# Mutating an antibody Fv against an archaeal ferredoxin

The target was an archaeal ferredoxin: MKISIDQEGCTECGECVSACSEVFELKDGEKANIVEKYQSDSPATGEVDDGLKDCVQDAVDSCPVDVINVE

The starting Fv, with its heavy (H:) and light (L:) chains each numbered sequentially, was: VH: QVQLQESGPGLVKPSQTLSLTCSFSGFTLTSKYIGAGWIRQPSGKGLEWLAHIDANDDKEYNPSLKSRLTISKDTSKNQVSLKITSVTAADTAVYFCARIHLSFPMIKDWGQGTLVTVSS VL: DIQMTQSTSSLSASVGDRVTITCRASQDIDKWLSWYQQKPGKAVKLLIYYADKLMSGVPSRFSGSGSGTDYTLTISSLQQEDFATYFCLQGYSYPWTFGQGTKLEIK

The predicted pose of the binder on its target:
Amino acid sequence: MKISIDQEGCTECGECVSACSEVFELKDGEKANIVEKYQSDSPATGEVDDGLKDCVQDAVDSCPVDVINVE
Amino acid sequence: QVQLQESGPGLVKPSQTLSLTCSFSGFTLTSKYIGAGWIRQPSGKGLEWLAHIDANDDKEYNPSLKSRLTISKDTSKNQVSLKITSVTAADTAVYFCARIHLSFPMIKDWGQGTLVTVSS
Amino acid sequence: DIQMTQSTSSLSASVGDRVTITCRASQDIDKWLSWYQQKPGKAVKLLIYYADKLMSGVPSRFSGSGSGTDYTLTISSLQQEDFATYFCLQGYSYPWTFGQGTKLEIK
Repeated sequence: MKISIDQEGCTECGECVSACSEVFELKDGEKANIVEKYQSDSPATGEVDDGLKDCVQDAVDSCPVDVINVE
Repeated sequence: QVQLQESGPGLVKPSQTLSLTCSFSGFTLTSKYIGAGWIRQPSGKGLEWLAHIDANDDKEYNPSLKSRLTISKDTSKNQVSLKITSVTAADTAVYFCARIHLSFPMIKDWGQGTLVTVSS
Repeated sequence: DIQMTQSTSSLSASVGDRVTITCRASQDIDKWLSWYQQKPGKAVKLLIYYADKLMSGVPSRFSGSGSGTDYTLTISSLQQEDFATYFCLQGYSYPWTFGQGTKLEIK
């Protein structure tokens, strides 16, 4: 499962971290990113296996501004 | 991209049951954050929230329509449906399917709407 | 039930104008208010949530403000594409209720 975050649109609300802290993090003063373990090309892109699919989908759904996308 | 498409009868006679189905794509009803629901707009009038349902089959209904409403879902088909029993001319409206955010109470996405006319 | 009142049903303005649309709740709704844009032939679009938070992809000329019972939507410099009807919605308590709408007409 490939993940991307449109960080420009992120409001830093923290809902994605509350929904899926294994994959998403929010450092003070920064946009949400994918934790380093799962990053692919940048802090805004990553890939996880099927074991984290539901957790990632919760993060997608929790985002009020729809900046988290999955493939 | 989120898409919602309403399907309805167009014309329903008074006292019959109005049945609507919405097929959606770009999201699923799998988390506690997202629901699907229905809003209507009578011609030249305001919008009225009718009902919504979440992944756990938890439902909310507009009490002004009392027990005439039934909302249901088919998660495997990405569908949400609404029935309104005992319809009258007051139920003539455009009916919108919607994706609902439940922890930030709002309507994130709307279908184009489908007109239902209640007439003899 | 919480009544939402948009006291202006129709508003005329010119391209470039600053436009304010108001919405008043019959009781405190704690900023659980959202703004929507409706155009003929197009799906209704969410602009603003939680009174003042801009949705992704909505132009920055749109802004929201307010608290308690009084809320406003502002378009800082009206564009031709902003010709539409605008609704507020409270999601503080069930049933969720809309304002009556304000039709914005461009001169």

Every structure here was predicted, and every effect came from comparing those predictions rather than from measurement.

## H:S31N, H:I34N and H:M106L

The first mutant changed two CDR-H1 residues that lay against target D61, H:S31 and H:I34, the serine also forming a hydrogen bond to it. It also replaced H:M106 in CDR-H3, which rested on target P64.

Predicted binding was reduced, and the starting design remained the incumbent. The mutant could not be placed reliably on the target. A polar amide at H:34 may have packed less well than isoleucine, but the three effects could not be separated.

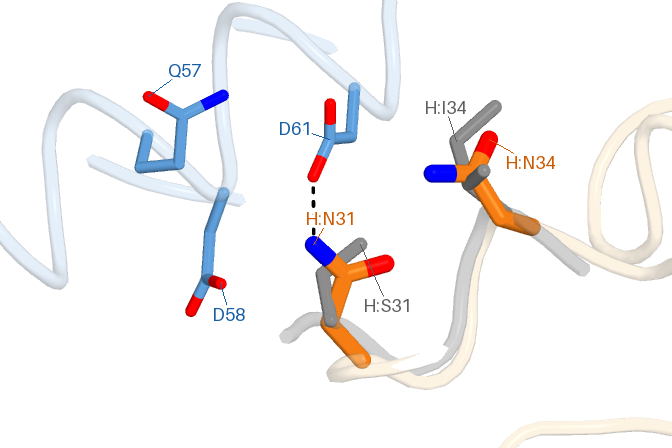
H:S31N and H:I34N near target Q57, D58 and D61, with old side chains in gray, new ones in orange and target residues in blue. These views use one predicted model apiece and draw its polar contacts as dashes; the text counts only contacts that most of the models share.

## H:K108S

H:K108 in CDR-H3 formed a salt bridge with target D66, hydrogen-bonded to the backbone of target C63 and lay against target P64.

Serine here was strongly disfavored by the calculation and was dropped. No dependable binding geometry emerged. Being short and neutral, serine probably could neither reach the backbone nor compensate the carboxylate.

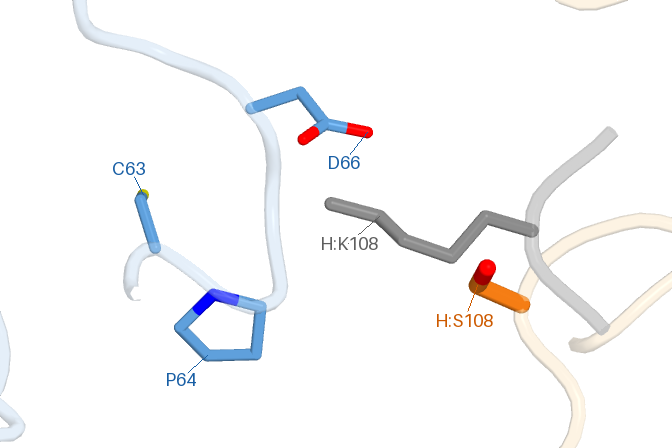
H:K108S beside target C63, P64 and D66.

## H:F104W

This mutation enlarged a CDR-H3 aromatic ring that sat against target E15 and P64.

The change was computed to be favorable, and the mutant became the incumbent. H:W104 kept both contacts and added a hydrogen bond to target E15. The indole likely suited this partly polar spot because it offered a flat face for the proline and an NH donor, which phenylalanine lacks.

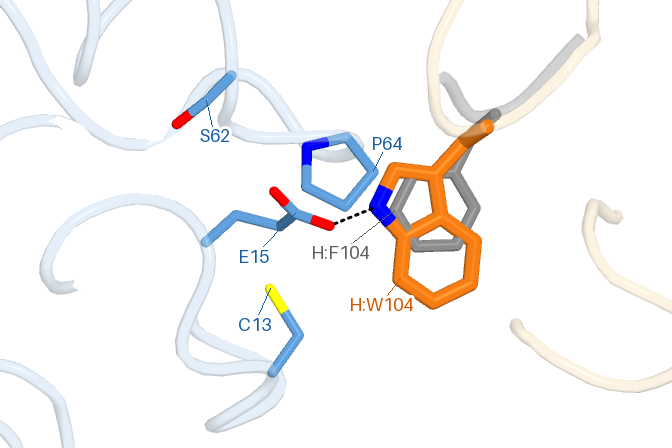
H:F104W among target C13, E15, S62 and P64.

## H:I34L, H:S103D and L:S56H

H:I34 packed against target D61, while H:S103 in CDR-H3 only grazed target E15 and L:S56 in CDR-L2 only brushed target V65.

Predicted binding improved, and all three mutations were carried forward. L:H56 hydrogen-bonded to target D6 and packed against target G9 and V67. H:L34 kept the contact with target D61, whereas H:D103 put a negative charge close to target E15. Elsewhere, H:H101 lost its hydrogen bond to the backbone of target D61. The histidine's wider reach was the most plausible source of the gain, though none of the three was tested alone.

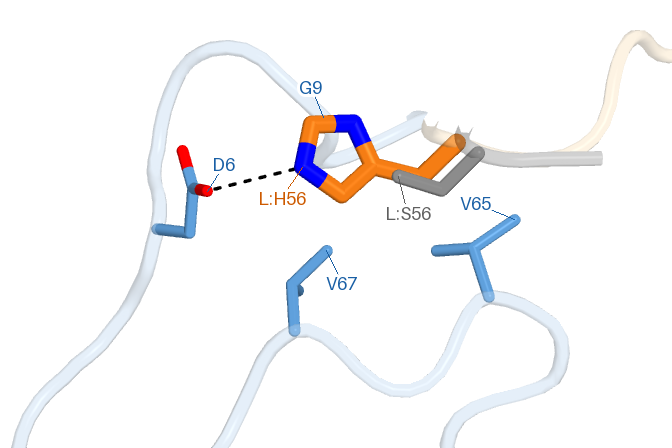
L:S56H with target D6, G9, V65 and V67.

## L:K53R

L:K53 in CDR-L2 had no consistent contact with the target, and arginine preserved its charge.

Predicted binding was essentially unchanged, so the lysine stayed. L:R53 just reached target C13, and nearby L:Y49 gained a hydrogen bond to target T11. Apparently neither contact added much.

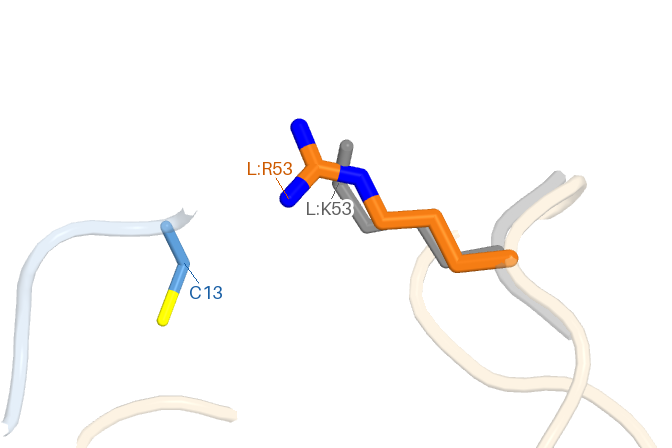
L:K53R near target C13.

## H:Y33E, H:L34Y and L:Y49G

H:Y33 in CDR-H1 spread across target A19, D58, D61 and S62, all in helices, and H:L34 touched target D61. The framework residue L:Y49 covered target P64 and V65.

The calculation strongly disfavored this combination, and the incumbent stood. There was no trustworthy model of the complex to inspect. Two aromatic contacts had been removed and a carboxylate introduced at a position facing two target aspartates; any of these, or the added bulk at H:34, could have contributed.

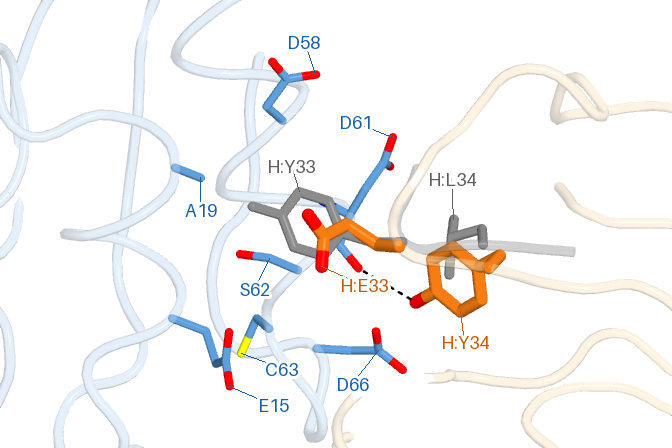
H:Y33E and H:L34Y with target residues including A19, D58, D61 and S62.

## H:Y33H

Here H:Y33 alone was changed, putting a smaller ring where tyrosine had met target A19, D58, D61 and S62.

The mutation was computed to be unfavorable and was not kept. H:H33 still touched target D58, D61 and S62 and formed a hydrogen bond to D58, but it no longer reached target A19. L:Y49 again bonded to target T11. The new hydrogen bonds seemingly did not make up for tyrosine's broader coverage.

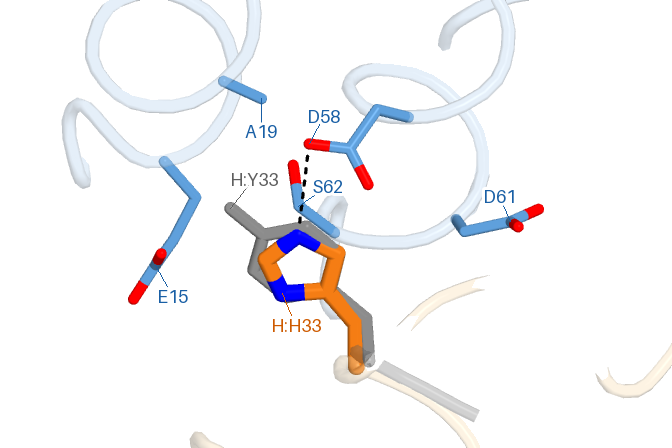
H:Y33H against target E15, A19, D58, D61 and S62.

## H:R99H

H:R99 in CDR-H3 formed a salt bridge with target D66, sharing that carboxylate with H:K108.

With histidine, predicted binding was greatly reduced, and arginine was retained. H:H99 made no lasting contact with the target, and H:K108 lost its packing against target P64. New contacts from H:W104 to target C13 and from L:Y49 to target T11 did not compensate. Histidine, shorter and mostly neutral, probably could not replace the charge pair, which may have mattered all the more because the acidic H:D109 also lay near target D66.

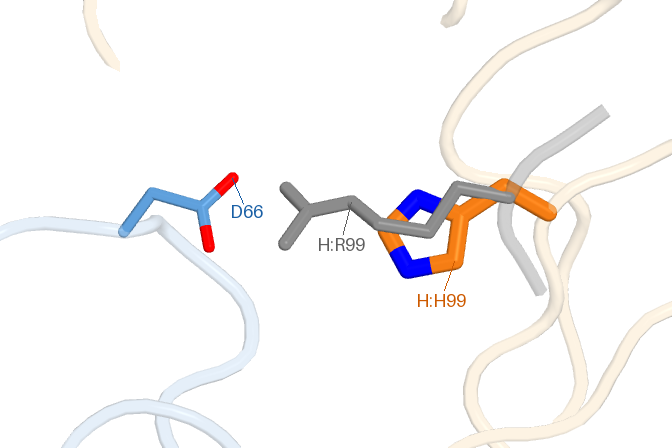
H:R99H and target D66.

## H:Y33N

This mutant put a small amide in place of the ring that spanned target A19, D58, D61 and S62.

It was computed to be highly unfavorable and was discarded. The prediction did not settle on a reliable arrangement. The order of tyrosine, then histidine, then asparagine suggested that this position depended on a broad aromatic surface more than on hydrogen bonding.

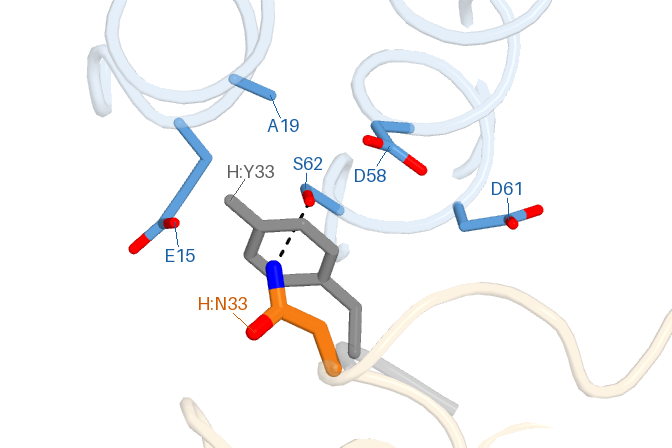
H:Y33N with target E15, A19, D58, D61 and S62.

## H:H101R

H:H101 in CDR-H3 sat against target S62 and hydrogen-bonded to its backbone.

Arginine sharply reduced predicted binding, leaving the incumbent in place. The modelled complex was too uncertain to assign contacts. A positive charge might seem to suit so acidic a surface, but the long side chain may not have fitted where the compact ring approached the backbone.

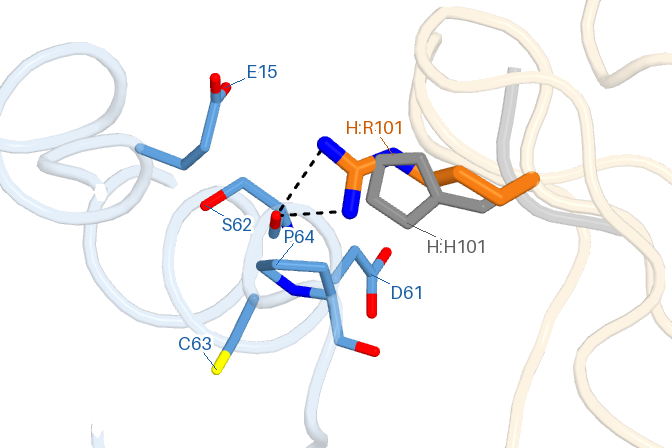
H:H101R near target E15, D61, S62, C63 and P64.

## H:T30Y, H:L34Y and H:K108R

In CDR-H1, H:T30 made only glancing contact with target D61, and H:L34 packed against it. H:K108 engaged target C63, P64 and D66.

This mutant was heavily disfavored by the calculation and went no further. Its placement on the target was unresolved. Two tyrosines may have crowded the surface around target D61, or arginine may have kept the lysine's charge without its fit.

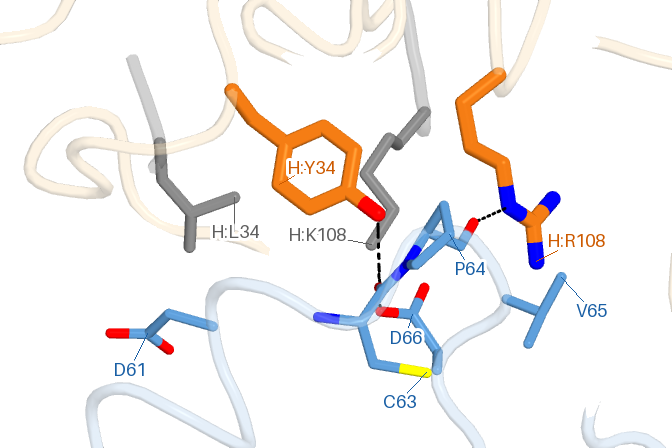
H:K108R and H:L34Y with target D61, C63, P64, V65 and D66.

## L:Y49F

This mutation removed only the hydroxyl from the framework ring lying over target P64 and V65.

The calculation favored it, and it joined the incumbent. L:F49 held both contacts, and H:W104 now also packed against target C13. A fully nonpolar ring plausibly matched proline and valine better. The tyrosine's hydrogen bond to target T11, seen in some discarded mutants, appeared dispensable.

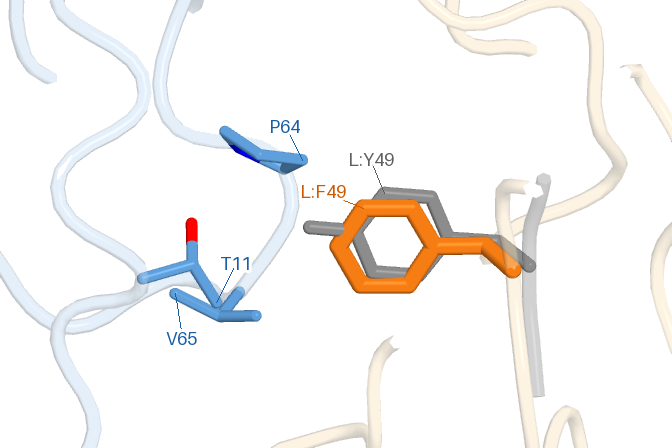
L:Y49F beside target T11, P64 and V65.

## L:K31G

L:K31 in CDR-L1 made no persistent contact with the target, and glycine removed its side chain altogether.

Predicted binding stayed about the same, and the mutation was not adopted. L:G31 did not engage the target either, consistent with a position outside the interface.

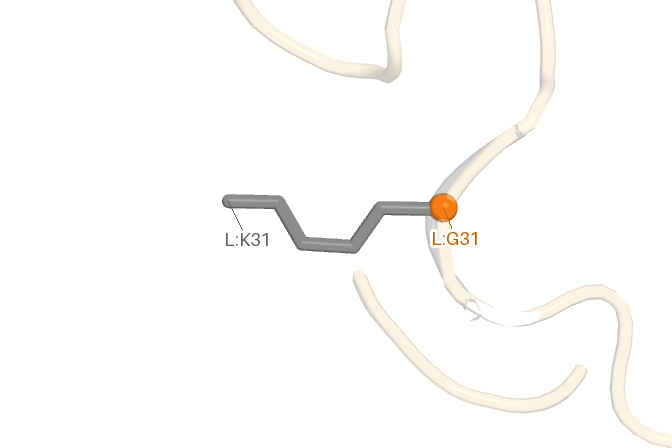
L:K31G, with no target residue close enough to be drawn.

## H:R99A, H:D103N and H:K108R

All three mutations fell in CDR-H3. H:R99 and H:K108 both formed salt bridges with target D66, the lysine also contacting target C63 and P64, while H:D103 lay against the like-charged target E15.

Together they were computed to be very unfavorable, and none was kept. H:A99 lost touch with the target. H:R108 retained the hydrogen bond to the backbone of target C63, but neither the salt bridge nor the packing. H:N103 hydrogen-bonded to target E15, H:K32 gained a salt bridge with target D58, and H:S31 stopped packing against target D61. Losing both salt bridges to target D66 probably outweighed the new polar contacts.

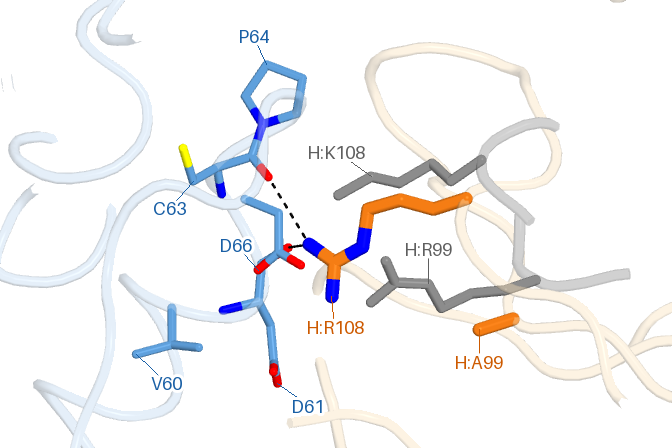
H:K108R and H:R99A with target V60, D61, C63, P64 and D66.

## H:L34Y, H:K108Y and L:F49I

In the incumbent, H:L34 touched target D61, H:K108 held target C63, P64 and D66, and L:F49 covered target P64 and V65.

Predicted binding was much reduced, so the incumbent was retained. H:Y34 and L:I49 kept their predecessors' packing partners. H:Y108 touched and hydrogen-bonded to target D66, but the lysine's interactions were gone, as was the H:R99 salt bridge. Packing of H:S31 against target D61 and of H:Y33 against target A19 was also lost.

In exchange, H:H101 and L:H56 bonded to the target backbone at D61 and V65, respectively, and L:K53 reached target T11. Leaving target D66 without its salt bridges was again the likeliest cause, although the mutations were not separated.

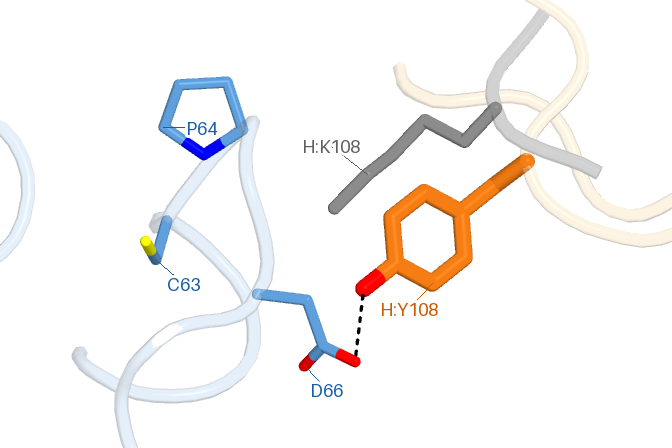
H:K108Y beside target C63, P64 and D66.

## The final design

The best design was the incumbent established by L:Y49F, which also carried H:I34L, H:S103D, H:F104W and L:S56H. Its predicted binding was greatly improved over the start, and its interface was modelled with confidence.

Its sequence was: VH: QVQLQESGPGLVKPSQTLSLTCSFSGFTLTSKYLGAGWIRQPSGKGLEWLAHIDANDDKEYNPSLKSRLTISKDTSKNQVSLKITSVTAADTAVYFCARIHLDWPMIKDWGQGTLVTVSS VL: DIQMTQSTSSLSASVGDRVTITCRASQDIDKWLSWYQQKPGKAVKLLIFYADKLMHGVPSRFSGSGSGTDYTLTISSLQQEDFATYFCLQGYSYPWTFGQGTKLEIK

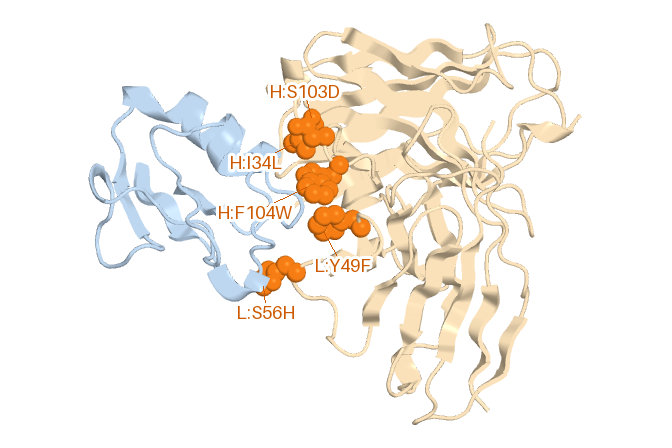
The final complex, with the target in pale blue, the binder in pale orange and the side chains that differ from the start as orange spheres.

## What this target wanted from a binder

The predictions favored a firm hold on the target loop from C63 to D66. Arginine at H:99 and lysine at H:108 supplied long, positive side chains for target D66, while H:M106, L:F49 and L:M55 gave target P64 and V65 nonpolar cover. Phenylalanine was preferred to tyrosine at L:49, and tryptophan to phenylalanine at H:104, where it combined packing with a hydrogen bond to target E15.

Against the helices, the calculation favored tyrosine's broad ring at H:33 and a compact histidine at H:101. Histidine at L:56 extended the interface to target D6, G9 and V67, although it was favored only as part of a set with H:L34 and H:D103.

The changes to avoid, by these predictions, were shrinking H:33, placing arginine at H:101 and giving up either salt bridge to target D66. Tyrosine at H:34 and arginine at H:108 appeared only in strongly disfavored combinations, so their individual effects remained uncertain. The mutations at L:31 and L:53 made little difference, and extra hydrogen bonds elsewhere did not rescue mutants that had lost the central contacts.